Scientist: The target is a DUF4830 domain-containing protein: MINNAQSNLLYIKSVEAEIKNSVQTIVEEMIDKYKSNLIGKKVRCWDYTFKHWYDSEIVKVDVNTDSNGLINGIAYVGVLIRKGTPQEWLTYHNIEHVKFIED

The starting design is a 94-residue minibinder: NPGLSPEEKAQFAILKKELNEAIKRLQKRKKLINIQIDAFRKIVDDLRNSDDDSKKTKEYYGALAGIIEEFIVELEGIVELIDELIELARERMN

Predicted structure:
């Protein structure tokens, strides 16, 4: 005979699985929305080696997580530094350190 | 209740133990979600309080903060659901 305690336990167990999936989906959707908002944006970045500003375009976005999977920072944005030269490469800047500019 | 057999009492004790374990799991999950919400609120504060940025940069930071705030609301809804489940589990043990 199923009583109220058994019914509640079955319901709680089913919802627990949905909660885990929902939290993961929310985090993944946030990351995707971050990327779609940032990729392609024009930015002005600092070249710490040659000590001047340069203009580039966001081509990658990395969101920092800790060992528990928590998102604990805004983002690092990947741009091509020294574009069009043999020293061109992908570098990352903290988003707080770039200047967004008009296309 | 005077209608419970020895077998029914034993089964009910097992169910109460399982409900208590579910409460413990739900409390742990709620704690982790609240930690994420707090981290998101700090990020939003940092984005909205940037003082030295151009107008364009402030516009993009505002858009990013808005995105994060929407996800805070969704996570807060899950915390409310967890609280309801804990309440439900406790009602049947009393």
């Amino acid at each position: 005979m199923i009583n109220n305690a058994q019914s509640n336990l079955l319901y709680i167990k089913s919802v627990e699985a949905e909660i885990k999936n929902s939290v993961q989906t929310i985090v993944e959707e946030m990351i995707d929305k971050y990327k779609s908002n940032l990729i392609g944006k024009k930015v002005r970045c600092w070249d710490y080696t040659f000590k001047h500003w340069y203009d580039s375009e966001i081509v990658k976005v990395d969101v920092n997580t800790d060992s528990n999977g928590l998102i604990n920072g805004i983002a690092y944005v990947g741009v091509l530094i020294r574009k069009g030269t043999p020293q061109e490469w992908l570098t990352y800047h903290n988003i707080e350190h770039v200047k967004f500019i008009e296309d | 209740n005077p209608g419970l057999s020895p077998e029914e009492k034993a089964q009910f004790a097992i169910l109460k133990k399982e409900l208590n374990e579910a409460i413990k799991r739900l409390q742990k999950r709620k704690k982790l979600i609240n930690i994420q919400i707090d981290a998101f609120r700090k990020i939003v504060d940092d984005l909205r309080n940037s003082d030295d940025d151009s107008k364009k940069t402030k516009e993009y930071y505002g858009a990013l903060a808005g995105i994060i705030e929407e996800f805070i609301v969704e996570l807060e809804g899950i915390v409310e659901l967890i609280d309801e489940l804990i309440e439900l589990a406790r009602e049947r043990m009393n």

Where do they meet?

Colleague: Two binder helices lie along a largely helical, hydrophobic surface that includes target Ile12, Ile19, Val23, Ile26, Met30 and Tyr34. The binder's first helix also meets the target loop around Ile71, and its second reaches target Phe100. All structures and binding outcomes here are computed predictions, not measurements.

Scientist: The starting design is our baseline. Its Leu15, in the first helix, touches target Gln6. Does Leu15 to Tyr strengthen the predicted hold?

Colleague: No, predicted binding stays roughly where it is. The ring lies against target Ala5 and Leu9 instead, apparently an even trade.

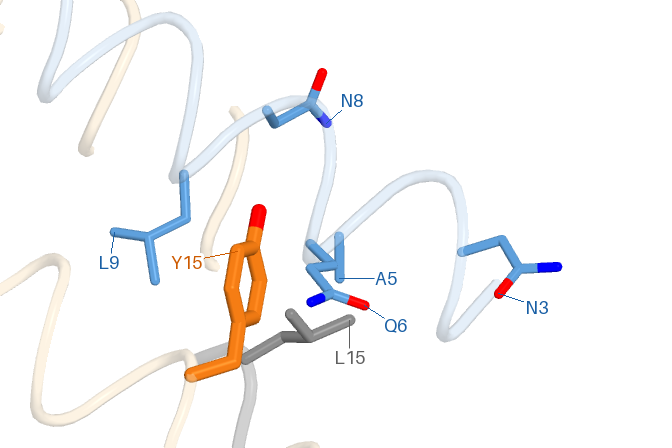
Binder Leu15 to Tyr near target Ala5, Gln6 and Leu9, with the old side chain gray, the new one orange and target residues blue. Only one of the repeated predictions is pictured each time, with dashes for its possible hydrogen bonds; the text goes by what most predictions agree on, which may be fewer bonds.

Scientist: Binder Phe12, a turn earlier, only grazes target Ala5. Does Phe12 to Ser give better predicted affinity than the baseline?

Colleague: No, about equal. Serine makes no lasting contact, but there is probably little to lose.

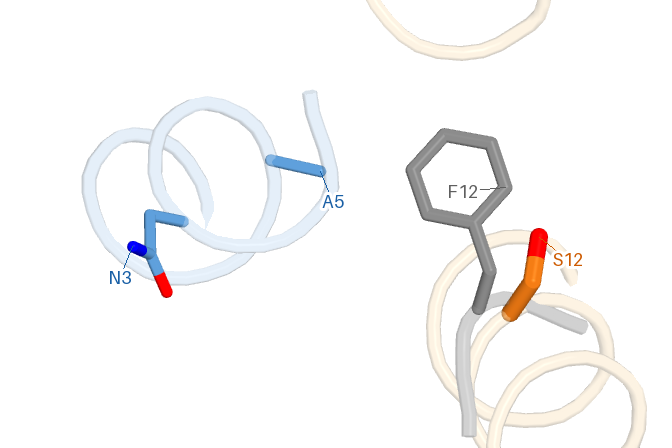
Binder Phe12 to Ser near target Asn3 and Ala5.

Scientist: Binder Leu19 rests on target Leu9. Is modelled binding tighter or looser after Leu19 to Glu?

Colleague: Neither, really. Glutamate just brushes target Asn8, Leu9 and Ile12, suggesting that firm hydrophobic packing is dispensable at this spot.

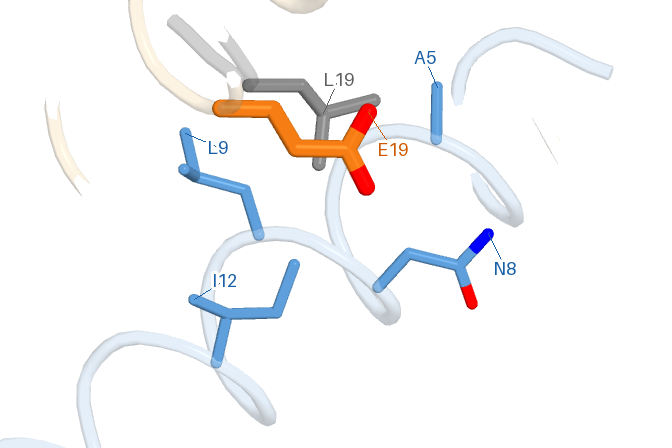
Binder Leu19 to Glu beside target Asn8, Leu9 and Ile12.

Scientist: In the binder's first helix, Leu47 has no steady partner; in its second, Glu70 forms a salt bridge with target Lys33. Do Leu47 to Tyr and Glu70 to Leu make a better or worse binder?

Colleague: Neither; it is predicted to stay comparable. Tyrosine packs against and hydrogen-bonds to target Tyr34, while the salt bridge disappears. The effects may cancel, or both may be small.

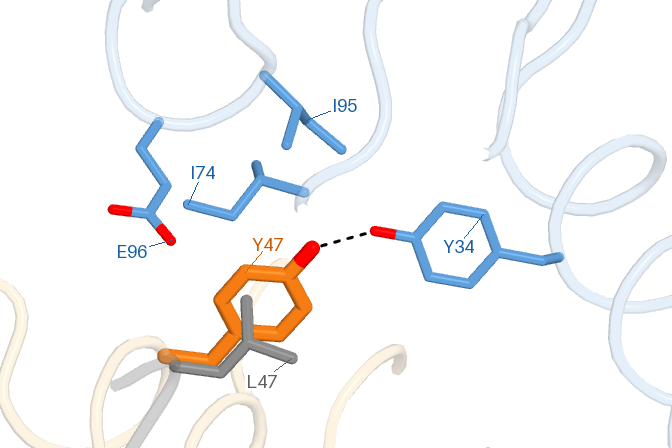
Binder Leu47 to Tyr near target Tyr34, Ile74 and Ile95.

Scientist: Binder Gln36, in the first helix, lies against target Leu70 and Ile71 and hydrogen-bonds to the latter's backbone. Is Gln36 to Trp, with Phe12 to Thr beside target Ala5, a gain or a loss?

Colleague: A predicted loss. Tryptophan keeps only target Leu70, and threonine skims target Ile2. The missing hydrogen bond is a plausible cause, though this trial doesn't separate the substitutions.

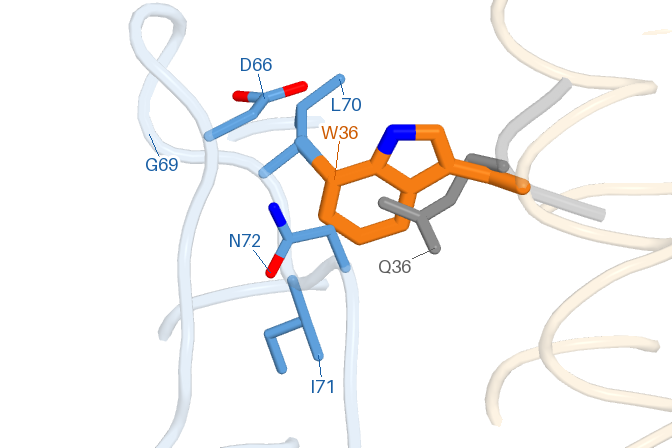
Binder Gln36 to Trp beside target Leu70, Ile71 and Asn72.

Scientist: Binder Phe71, in the second helix, touches target Ile26, Glu29 and Met30. Does Phe71 to Ala strengthen the hold?

Colleague: Yes, predicted binding strengthens greatly, and this becomes the baseline. Alanine retains only target Met30, but binder Phe40 now reaches target Val27, and binder Ile67 reaches target Met30. The bulky ring probably keeps neighboring side chains from settling onto the target helix, so its own contacts are a poor guide to its worth.

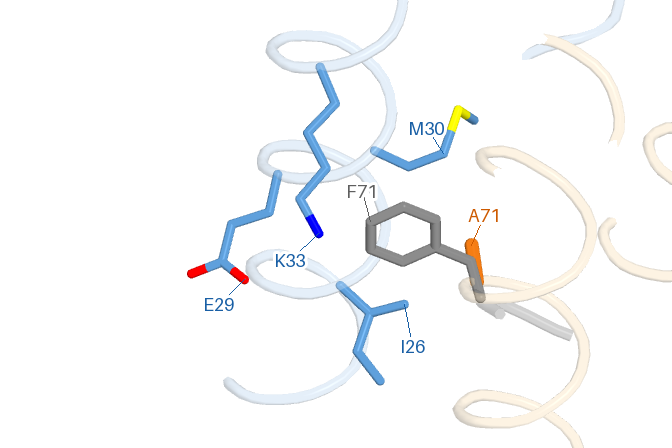
Binder Phe71 to Ala facing target Ile26, Glu29 and Met30.

Scientist: Binder Glu18 touches target Leu9 and pairs with target Lys13, while binder Leu75 sits on target Val23 and Ile26. Do Glu18 to Asn and Leu75 to Val improve affinity?

Colleague: No, computed affinity is about equal. Asparagine keeps target Leu9 but loses the salt bridge, and valine keeps target Ile26. Binder Ile78 picks up target Val23, perhaps compensating for the shorter side chain.

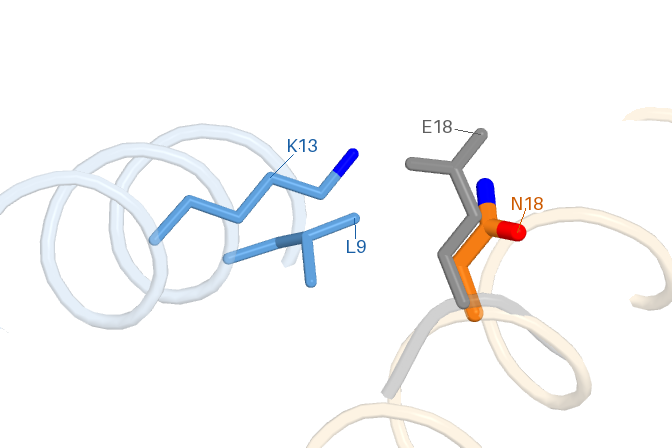
Binder Glu18 to Asn near target Leu9 and Lys13.

Scientist: Ala39 in the binder's first helix and Ala89 in its second hardly reach target Ile71 and Ile12, respectively. Tighter or looser after Ala39 to Phe and Ala89 to Met?

Colleague: Tighter, by prediction, and both join the baseline. Phenylalanine covers target Ile71, Asn72 and Gly73, while methionine lies against target Asn8, Tyr11 and Ile12. Each seems to fill space that alanine leaves empty, but neither can be credited alone.

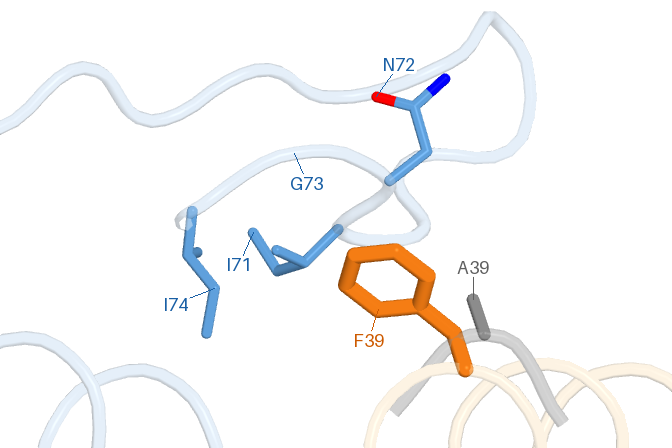
Binder Ala39 to Phe beside target Ile71, Asn72 and Gly73.

Scientist: Binder Phe12 now touches target Met1, Ile2 and Ala5, and binder Glu18 touches target Leu9. Do Phe12 to Val and Glu18 to Lys make a better or worse binder?

Colleague: Neither; the prediction is comparable. Valine keeps only target Ile2, and lysine still meets target Leu9. This baseline already lacks the salt bridge to target Lys13, which may be why reversing the charge is tolerated.

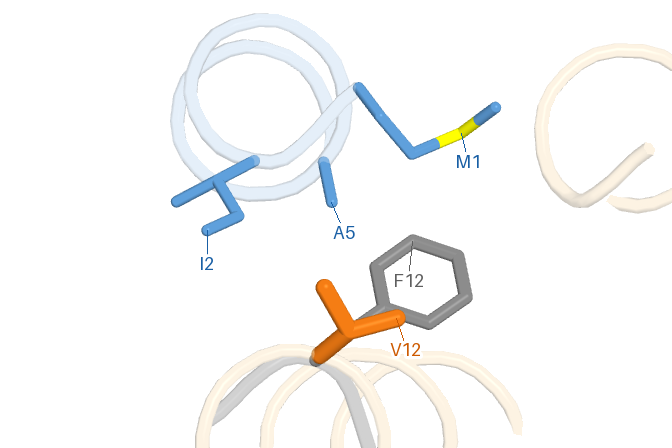
Binder Phe12 to Val near target Met1, Ile2 and Ala5.

Scientist: Binder Ala22 contacts target Ile12, and binder Leu64, in the second helix, nestles among target Tyr34, Asn37 and Leu38. Is Ala22 to Leu with Leu64 to Ile a gain or a loss?

Colleague: Seemingly a wash for predicted binding. The new leucine adds target Glu16, while isoleucine gives up target Asn37. It stays on target Tyr34 and Leu38, probably preserving the hydrophobic fit.

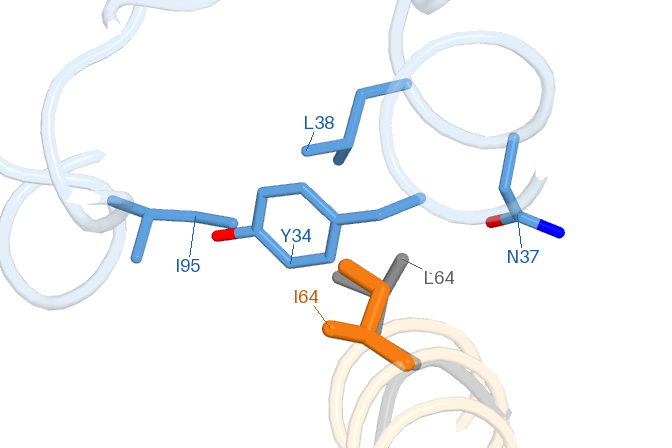
Binder Leu64 to Ile among target Tyr34, Asn37 and Leu38.

Scientist: Farther along that helix, binder Ile82 meets target Ile19. Does Ile82 to Val strengthen binding?

Colleague: No, modelled binding hardly moves. Valine still reaches target Ile19, so being one carbon smaller appears to cost little, even though binder Leu81 loses that contact.

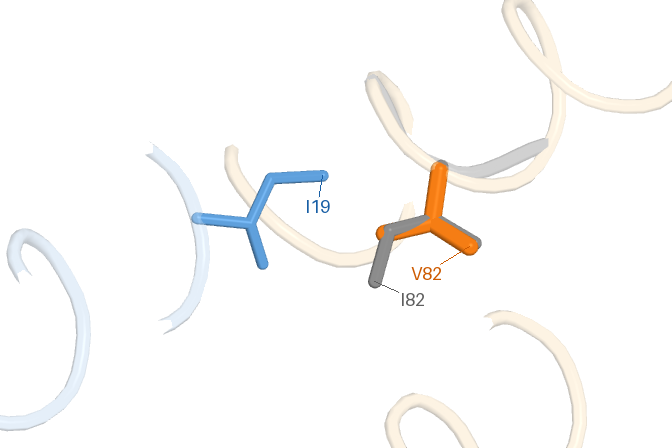
Binder Ile82 to Val facing target Ile19.

Scientist: Back to binder Leu64, against target Tyr34, Asn37 and Leu38. Does Leu64 to Lys give better affinity than the baseline?

Colleague: No, far poorer predicted affinity. Lysine touches the same residues, although binder Tyr61 loses its packing against target Ile95. Contacts alone hardly explain such a drop. Since isoleucine is tolerated, the likely cost is burying a charge in hydrophobic surroundings with no opposite charge to pair with.

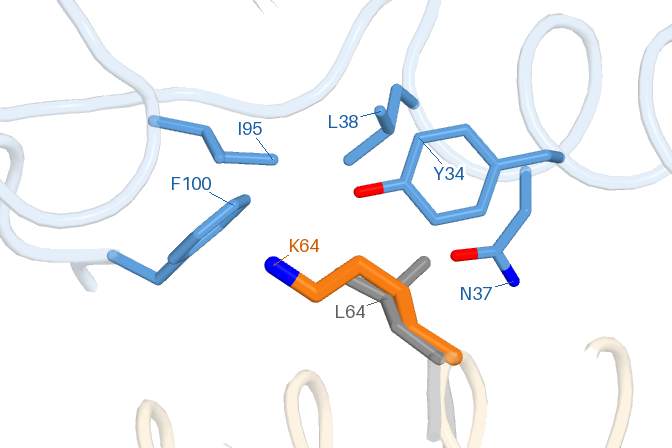
Binder Leu64 to Lys near target Tyr34, Leu38 and Ile95.

Scientist: Binder Lys56, early in the second helix, forms a salt bridge with target Glu102, and binder Ala71 touches target Met30. Tighter or looser after Lys56 to Tyr and Ala71 to Gly?

Colleague: Neither, as modelled. Tyrosine trades the salt bridge for packing along target Phe100, Ile101 and Glu102, and glycine only grazes target Ile26 and Met30. That fits the idea that binder position 71 mainly needs to be small.

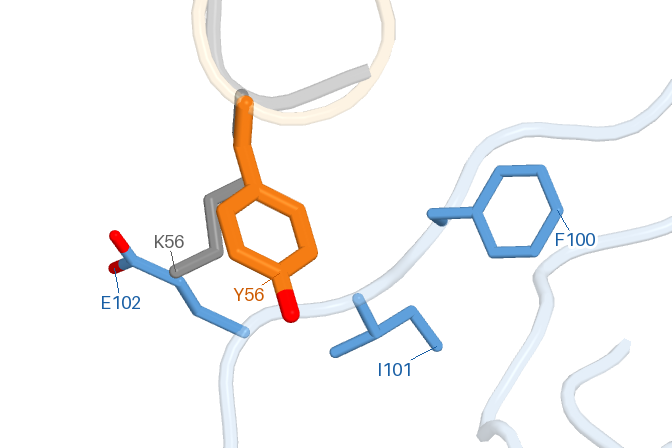
Binder Lys56 to Tyr beside target Phe100, Ile101 and Glu102.

Scientist: Binder Leu75, midway along the second helix, rests on target Val23 and Ile26. Does Leu75 to Asp make a better or worse binder?

Colleague: A far worse one, by prediction. Aspartate scarcely reaches target Ile26, binder Glu74 sits near the like-charged target Glu29, and binder Leu32 and Ile35 lose target Leu70. Unlike valine, a short, charged side chain probably cannot cover this greasy patch, and shedding its water is costly.

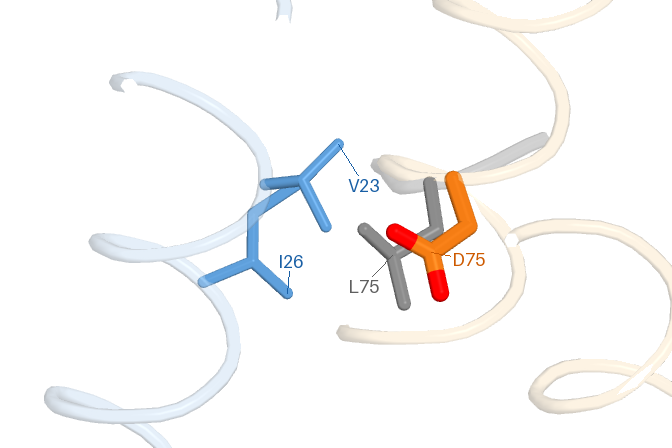
Binder Leu75 to Asp facing target Val23 and Ile26.

Scientist: Binder Ile23, in the first helix, brushes target Ile12. Is Ile23 to Leu a gain or a loss?

Colleague: Seemingly neither, in computed binding. Leucine sits more firmly on target Ile12, but exchanging such similar side chains presumably buries little extra surface.

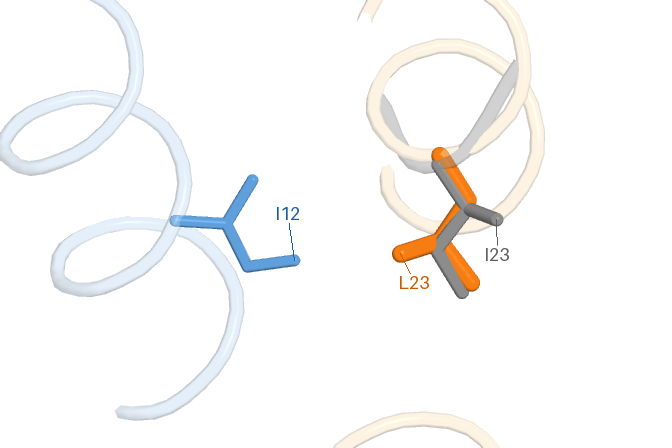
Binder Ile23 to Leu beside target Ile12.

Scientist: Binder Asp46 lies against target Glu96, both negative, and binder Phe12 covers target Met1, Ile2 and Ala5. Do Phe12 to Leu and Asp46 to Asn strengthen the hold?

Colleague: No, expected binding stays about level. Leucine keeps target Met1 and Ile2, and asparagine replaces the like-charge pairing with a hydrogen bond to target Glu96. Binder Tyr61 loses its hydrogen bond to the backbone of target Val98, which might offset any benefit.

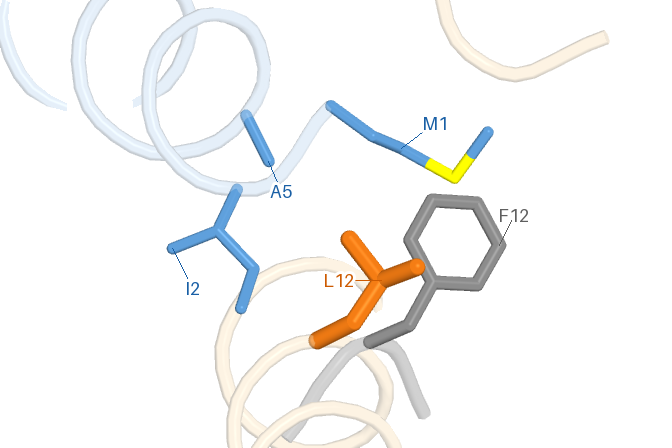
Binder Phe12 to Leu near target Met1, Ile2 and Ala5.

Scientist: Binder Ile67, in the second helix, touches target Met30, Lys33 and Asn37. Does Ile67 to Val improve affinity?

Colleague: No, predicted affinity is about equal. Valine loses target Asn37 but keeps target Met30 and Lys33, which appears to be enough.

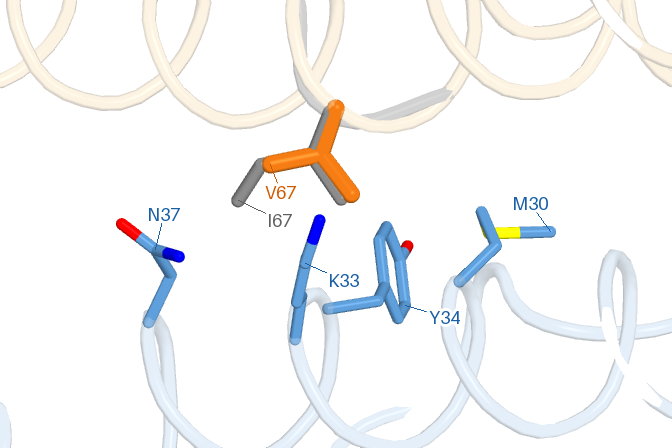
Binder Ile67 to Val near target Met30, Lys33 and Asn37.

Scientist: Binder Gln36 still lies on target Leu70 and Ile71, with its hydrogen bond to the target backbone. Tighter or looser after Gln36 to Phe alone?

Colleague: Much looser, in the prediction. The ring touches target Val23 and Leu70 but loses target Ile71 and the hydrogen bond. As tryptophan loses these too, the loop seems to need glutamine's slender shape and polar amide more than extra hydrophobic bulk.

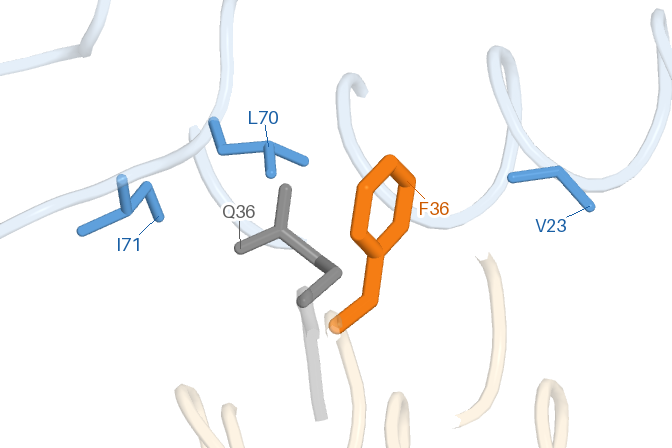
Binder Gln36 to Phe near target Val23, Leu70 and Ile71.

Scientist: Which design comes out best overall?

Colleague: The one carrying Phe71 to Ala, Ala39 to Phe and Ala89 to Met: NPGLSPEEKAQFAILKKELNEAIKRLQKRKKLINIQIDFFRKIVDDLRNSDDDSKKTKEYYGALAGIIEEAIVELEGIVELIDELIELMRERMN

It is predicted to bind far better than the start, with a confidently modelled interface.

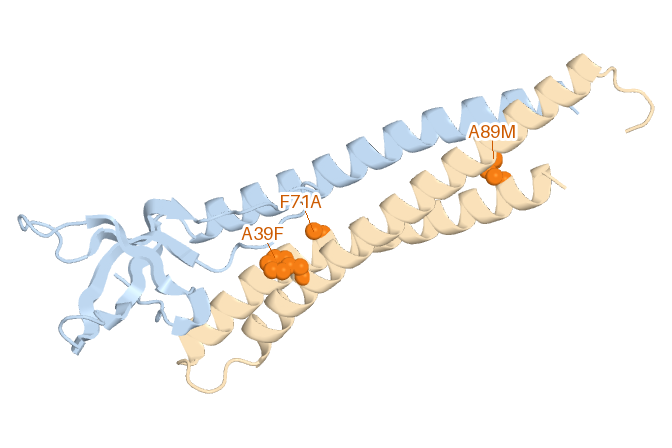
The whole final complex, with the target pale blue, the binder pale orange and side chains that differ from the start as orange spheres.

Scientist: So what does this target want from a binder?

Colleague: The predictions favor a hydrophobic face with bulk in particular places. On the binder, that means a small residue at position 71 opposite target Met30, leucine or isoleucine at 64 against target Tyr34 and Leu38, and leucine or valine at 75 against target Ile26. They favor binder Gln36 for its hydrogen bond to the backbone of target Ile71. They also favor binder Phe39 and Met89, taken as a pair, over that loop and the patch around target Tyr11.

Binder positions 12, 15, 18 and 19 tolerate quite different side chains, and 67 and 82 accept valine, without predicted gain. The salt bridges made by binder Glu18, Lys56 and Glu70 appear replaceable. What the predictions disfavor on the binder is a large ring at 71, an aromatic in place of Gln36, and charge at the hydrophobic positions 64 and 75.